Designing a nanobody against a bacterial polymerase nucleotidyl transferase domain protein

The starting design is a nanobody that lies across a largely hydrophobic face of the target, a bacterial protein with a polymerase nucleotidyl transferase domain. All structures and binding outcomes here come from computer prediction, and none has been measured.

Target sequence: MPRLEKREEILEKLGELKPLLKQEYGVVKLGLFGSVAWGDNTEDSDVDILIEVQRPKFTLFDFVGLKQFLEEKLNCKVDLVMERAIKPRLRKSIFSEVIYV

Starting nanobody: QVQLVESGGGLVQPGGSLRLSCAASRSIDDFQGVGWYRQAPGKERESVASHFSYTGTNYADSVKGRFTISRDNAKNTVYLQMNSLKPEDTAVYYCTTVELFSNALSWGQGTQVTVSS

Numbering runs sequentially along each chain, without an antibody scheme. The binder's framework residues Tyr37, Arg45 and Ser47 surround target Phe61. In CDR2, Phe52 rests on target Phe58, Thr59, Leu60, Phe63 and Met82. In CDR3, Phe101 meets target Val81, Leu90 and Ile94. Binder Gln32 and Asn103 hydrogen bond to the backbone of a target strand around Leu80, while binder Asp30 and Asp61 form salt bridges with target Lys87 and Lys57, respectively. Each variant is made from, and compared with, the incumbent, the best design so far.

1. The L100S+L105N variant's predicted grip on the target is about as tight as before. Binder Leu100 rests on target Ala85, whereas serine only grazes target Leu80 and Val81. Asn105 keeps the leucine's contact with target Val64. Neither leucine appears essential, and the starting design remains the incumbent.

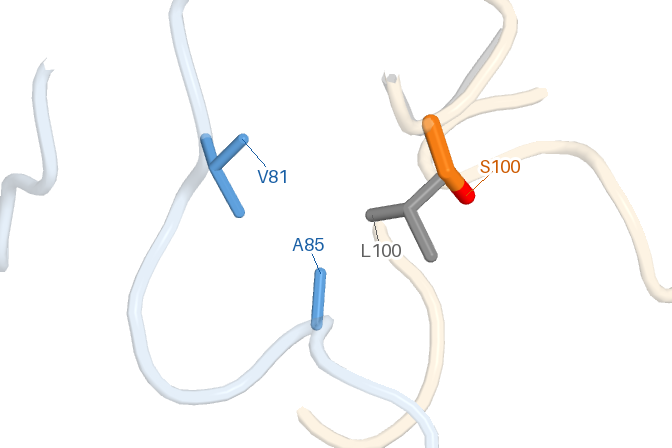
L100S near target Val81 and Ala85, with the old side chain gray, the new one orange and target residues blue. In every panel, a dashed line is a polar contact in that particular model; the discussion ignores those that don't recur across predictions.

2. Our model estimates that N58D leaves binding about unchanged. Binder Asn58 lies against target Lys57 and hydrogen bonds to the backbone of target Phe58. Aspartate trades that bond for a salt bridge with the lysine, plausibly an even exchange. The substitution is not kept.

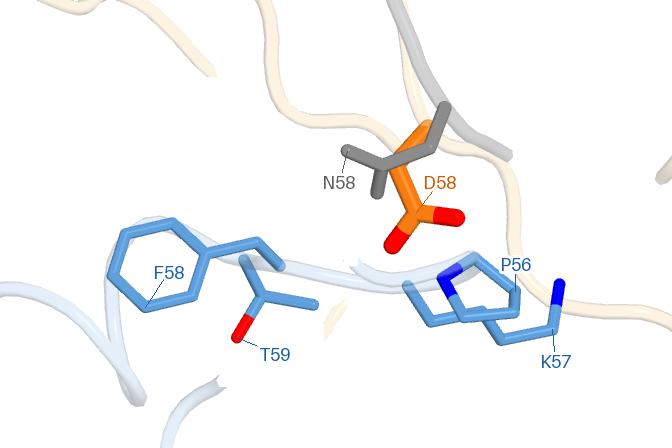
N58D beside target Pro56, Lys57, Phe58 and Thr59.

3. Binding is evaluated for Y54G, which is predicted neither to help nor to hurt appreciably. Binder Tyr54 covers target Arg84 and Ala85, which glycine cannot do. Its neighbors may compensate, as binder Ser53 settles on target Ala85 and binder Thr55 on target Val53. The incumbent stands.

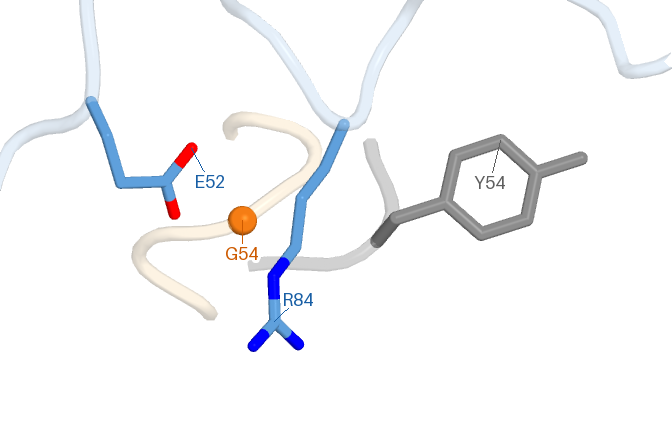
Y54G near target Glu52 and Arg84, with the old binder laid onto the new pose.

4. With D29R+Y54V, the binder is expected to bind less strongly. Binder Val54 keeps contact with target Arg84 but loses Ala85. Position 29 only brushes target Lys87 either way, yet arginine brings positive charge near that lysine. Repulsion is a possible cause, though neither substitution is tested alone, and both are dropped.

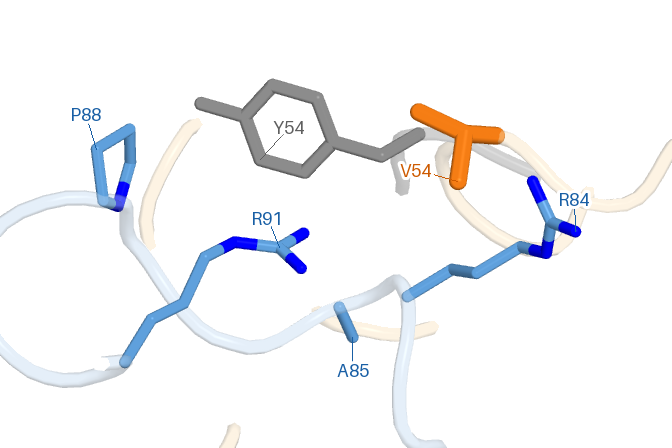
Y54V near target Arg84, Ala85, Pro88 and Arg91.

5. The model output for S53N+N58D is improved binding. Binder Asn53, like the serine, only skims target Arg84 and Ala85. Asp58 here retains the hydrogen bond to the target Phe58 backbone, and binder Tyr54 gains contact with target Pro88. Since N58D alone made little difference, the gain probably needs Asn53, alone or in combination. This variant becomes the incumbent.

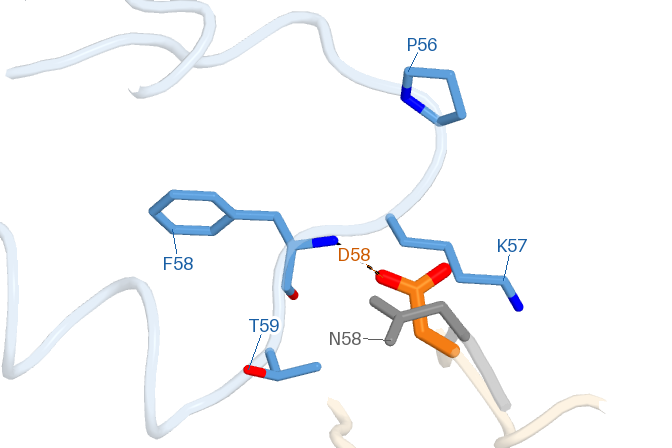
N58D alongside target residues Pro56 to Thr59.

6. The T55V variant's modelled grip is much the same as the incumbent's. Binder Thr55 hardly reaches target Arg84 and Ala85, while the similarly shaped valine leans on Arg84. A small nonpolar contact with a flexible, charged side chain probably offers little. Thr55 stays.

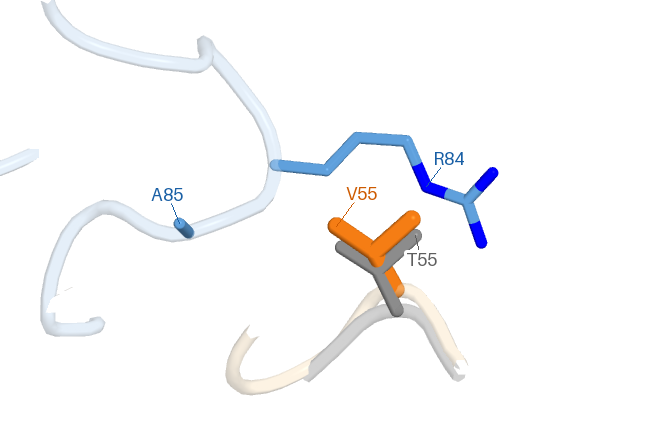
T55V near target Arg84 and Ala85.

7. Our model estimates that F52M+L100F greatly diminishes binding. Binder Met52 still touches target Thr59, Leu60 and Phe63 but loses Phe58 and Met82. Binder Phe100 adds contacts with target Val81 and Ile86. A flexible methionine may fill the hydrophobic patch less well than a ring, although crowding at position 100 could also contribute. Neither is kept.

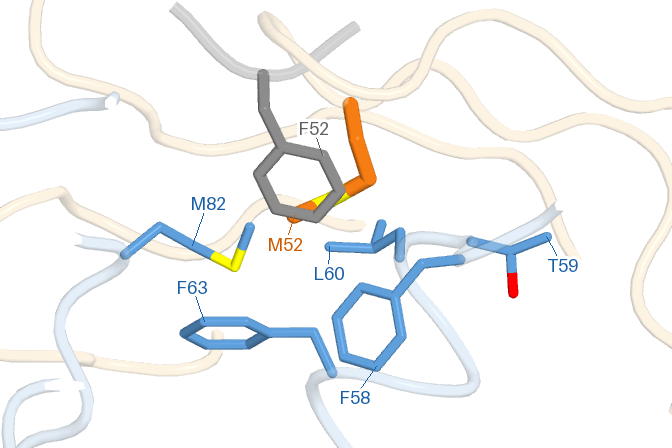
F52M among target Phe58, Thr59, Leu60, Phe63 and Met82.

8. Binding is evaluated for Y54S+F101Y+N103D, which is predicted to hurt. Binder Asn103 touches target Phe63, Lys67, Asp79 and Leu80 and bonds to the Leu80 backbone. Aspartate loses all this and sits near the like charge of target Asp79, a plausible penalty. However, binder Ser54 also gives up the stretch from target Ala85 to Pro88, and Tyr101 brings a hydroxyl to a hydrophobic site while losing target Phe33. The causes cannot be separated, and the incumbent stands.

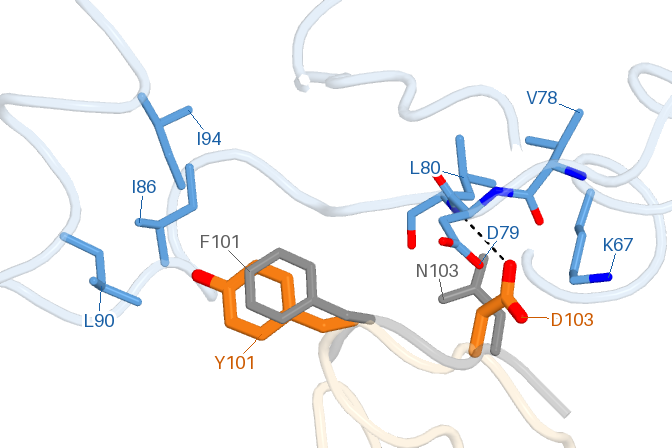
N103D and F101Y with target Lys67, Asp79, Leu80, Leu90 and Ile94.

9. Given Y54G+S102T+L105Q, the binder is expected to bind more strongly. Binder Gly54 gives up the tyrosine's contacts with target Ala85 to Pro88, Thr102 grazes target Asp79 as serine did, and Gln105 keeps touching target Val64. The contacts do not explain the gain. All three substitutions pass into the new incumbent.

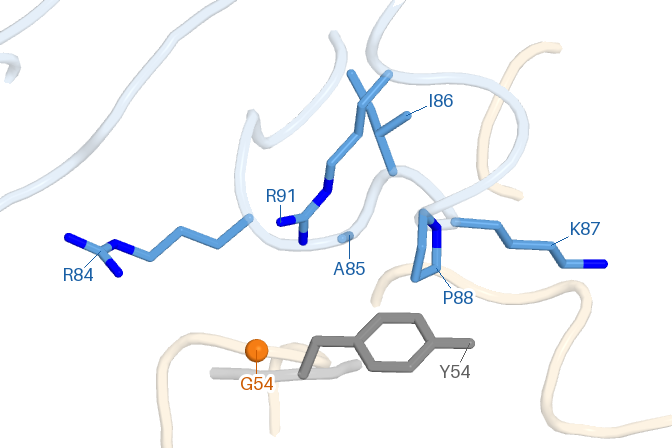
Y54G beside target Arg84 to Pro88 and Arg91.

10. The model output for V98I+A104D is stronger binding. Binder Val98 touches target Phe63, and the longer isoleucine also reaches Leu60, suggesting better filling of this hydrophobic patch. Binder Tyr37 gains contact with target Leu60 and a hydrogen bond to the Phe61 backbone, while binder Arg45 and Ser47 leave Phe61. Position 104 has no steady contact before or after, but a contribution cannot be excluded. Both substitutions are carried forward.

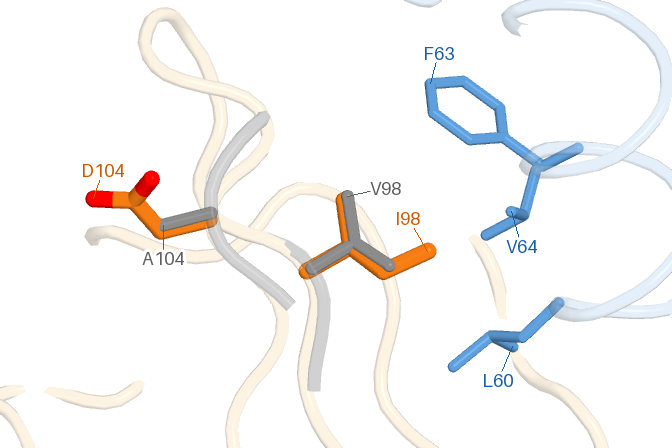
V98I and A104D, with target Leu60, Phe63 and Val64.

11. The D58V+Q105D variant's predicted grip is far looser. Binder Val58 still touches target Lys57 but cannot complement its charge, and Asp105 loses the glutamine's light contact with target Val64. Binder Gln32 and Asn103 also come away from target Phe63, so the disturbance seems to spread to the center of the interface. The pair is discarded.

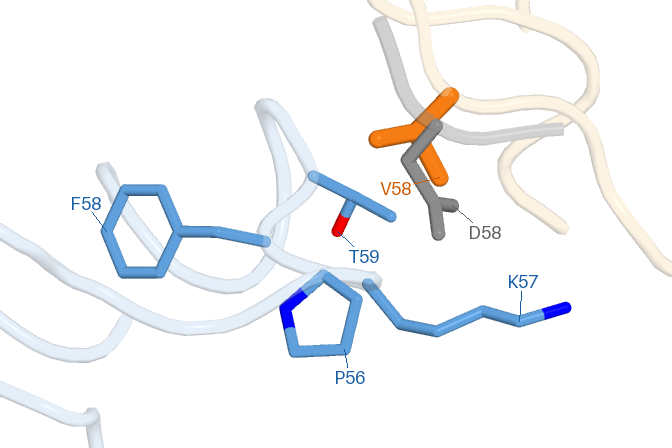
D58V next to target Pro56, Lys57, Phe58 and Thr59.

12. Our model estimates that I98F+T102Y sharply reduces binding. Binder Phe98 adds target Val64 to the isoleucine's contacts, while Tyr102 still only brushes target Asp79. Meanwhile, binder Gln32 loses target Phe63, and Tyr37 loses target Leu60 and its bond to the Phe61 backbone. The added bulk may push these neighbors out of place, which a new salt bridge from binder Asp104 to target Lys77 does not offset. The incumbent stands.

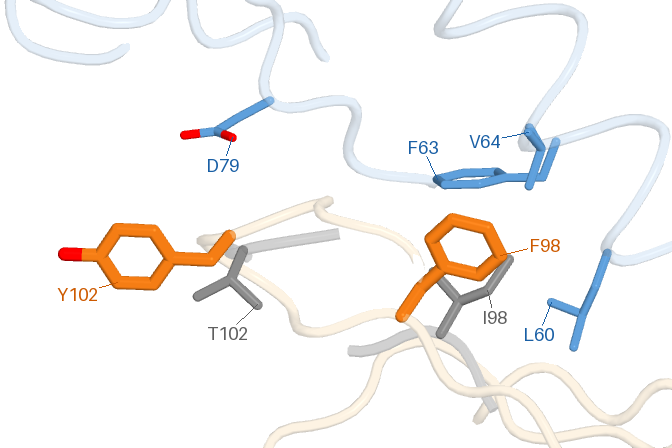
I98F and T102Y with target Leu60, Phe63, Val64 and Asp79.

13. Binding is evaluated for D29E+G33L+L100V, which is predicted to hurt severely. Binder Glu29 remains marginal to target Lys87, and Val100 keeps the contact with target Ala85. Leu33 presses on target Leu60, which glycine only skimmed, while binder Ser47 and Ser50 lose target Thr59 and Tyr37 loses its backbone bond to target Phe61. Leu33 may be acting as a wedge. None of these is kept.

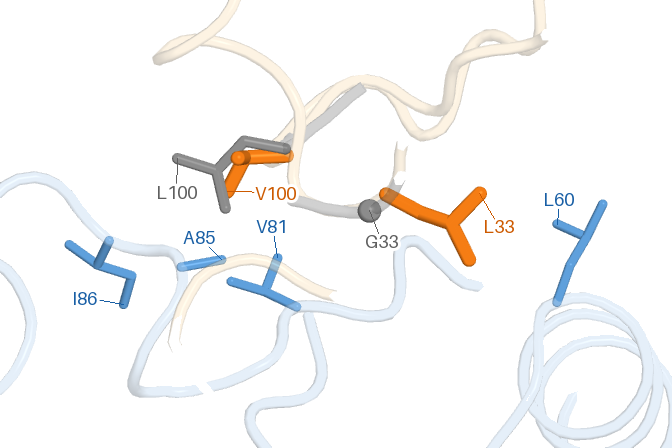
L100V and G33L with target Leu60, Val81, Ala85 and Ile86.

14. With Q32F+N53M, the binder is expected to bind far less strongly. Binder Gln32 lies on target Phe63 and hydrogen bonds to the backbone of target Leu80 and Met82. Phenylalanine cannot make those bonds and finds no stable contact, which is the likelier cause. Binder Met53 also shifts from target Ala85 to Arg84. Both are dropped.

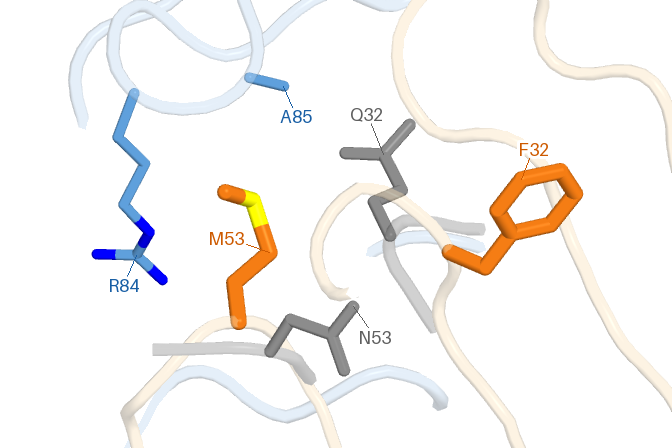
Q32F and N53M with target Arg84 and Ala85, the old binder laid onto the new pose.

15. The model output for G33Y+G35R is greatly impaired binding. Both binder glycines lie at the edge of contact with target Leu60. The variant cannot be placed reliably on the target, so its contacts are unknown. Large side chains probably take up the room that Leu60 needs, and the glycines stay.

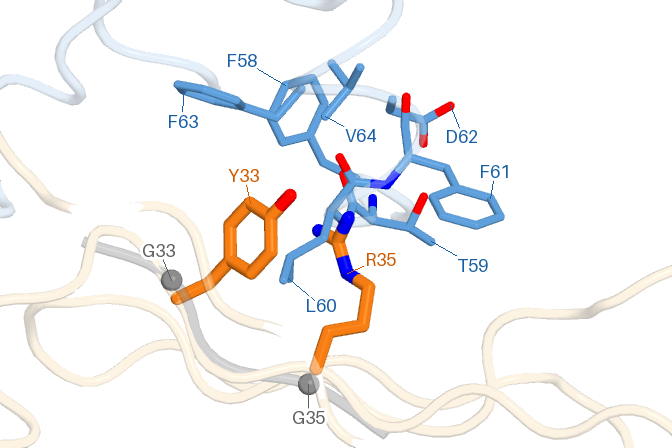
G35R and G33Y near target Phe58 to Val64, with the variant laid onto the earlier design's pose.

16. The N53S+G54Y+D58N variant's computed grip is much looser. These substitutions restore the starting CDR2. Binder Ser53 keeps target Ala85, Tyr54 again covers target Arg84 and Ala85, and Asn58 exchanges contact with target Lys57 for a bond to the Phe58 backbone. The contacts do not account for so large a loss, but the revised CDR2 seems to matter as a set, and it stays.

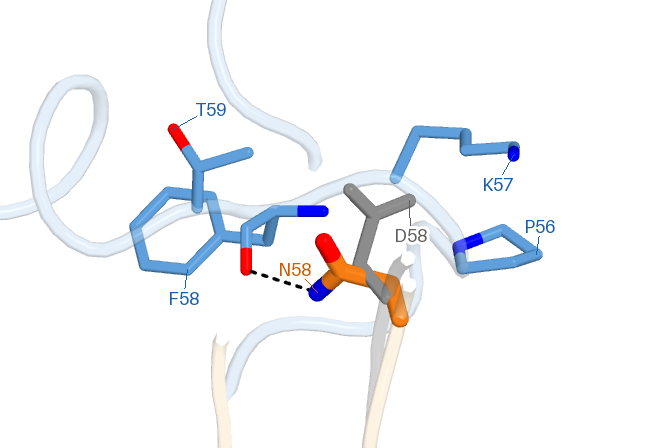
D58N near target Pro56, Lys57, Phe58 and Thr59.

17. Our model estimates that N103G boosts binding. Glycine gives up the asparagine's close contacts with target Phe63, Lys67, Asp79 and Leu80. In exchange, the backbone of binder Thr102 hydrogen bonds to target Lys67, binder Thr96 reaches target Leu60, and Ser47 regains target Phe61. Removing the side chain may let CDR3 settle more closely. This single substitution is kept.

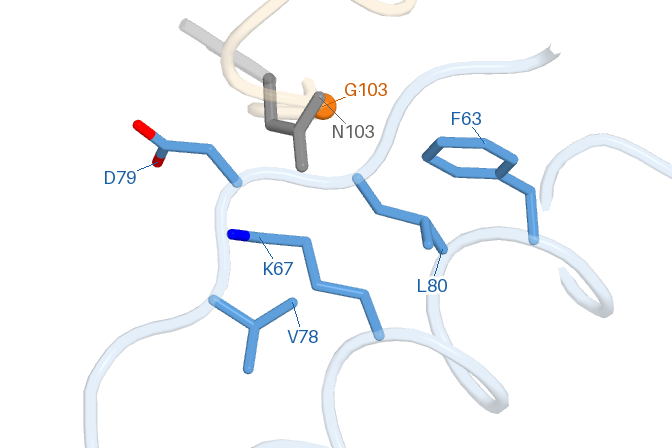
N103G with target Phe63, Lys67, Val78, Asp79 and Leu80.

This last variant is the best overall, with a confidently modelled interface and predicted binding far better than at the start. It carries S53N+Y54G+N58D+V98I+S102T+N103G+A104D+L105Q.

Final nanobody: QVQLVESGGGLVQPGGSLRLSCAASRSIDDFQGVGWYRQAPGKERESVASHFNGTGTDYADSVKGRFTISRDNAKNTVYLQMNSLKPEDTAVYYCTTIELFTGDQSWGQGTQVTVSS

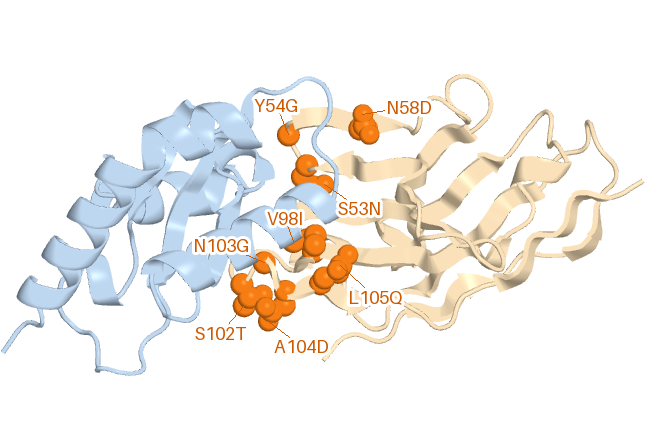
The final complex, with the target pale blue, the binder pale orange and side chains that differ from the start as orange spheres.

The predictions favor a binder that covers the target's hydrophobic patch around Leu60, Phe61 and Phe63 without crowding it. That means an aromatic ring at binder position 52, a medium branched side chain at 98, glycines at 33 and 35, and framework Tyr37, Arg45 and Ser47 around target Phe61. Binder Phe101 covers a second patch at target Val81, Leu90 and Ile94.

Along the target strand, the favored design has binder Gln32 bonding to the backbone of Leu80 and Met82, and glycine at 103, with binder Thr102 pairing backbone to backbone with target Leu80. Around the rim it offers acids to the target's lysines: Asp29 to Lys87, Asp58 and Asp61 to Lys57, and Asp104 to Lys67. In CDR2, it favors Asn53, Gly54 and Asp58 together.

The changes to avoid, all inferred from combined substitutions, are bulk at binder positions 33, 35 and 98, loss of Gln32 or Phe52, an acid next to target Asp79, and positive charge near target Lys87. Extra contact alone is a poor guide on this target, where removing a side chain can improve predicted binding.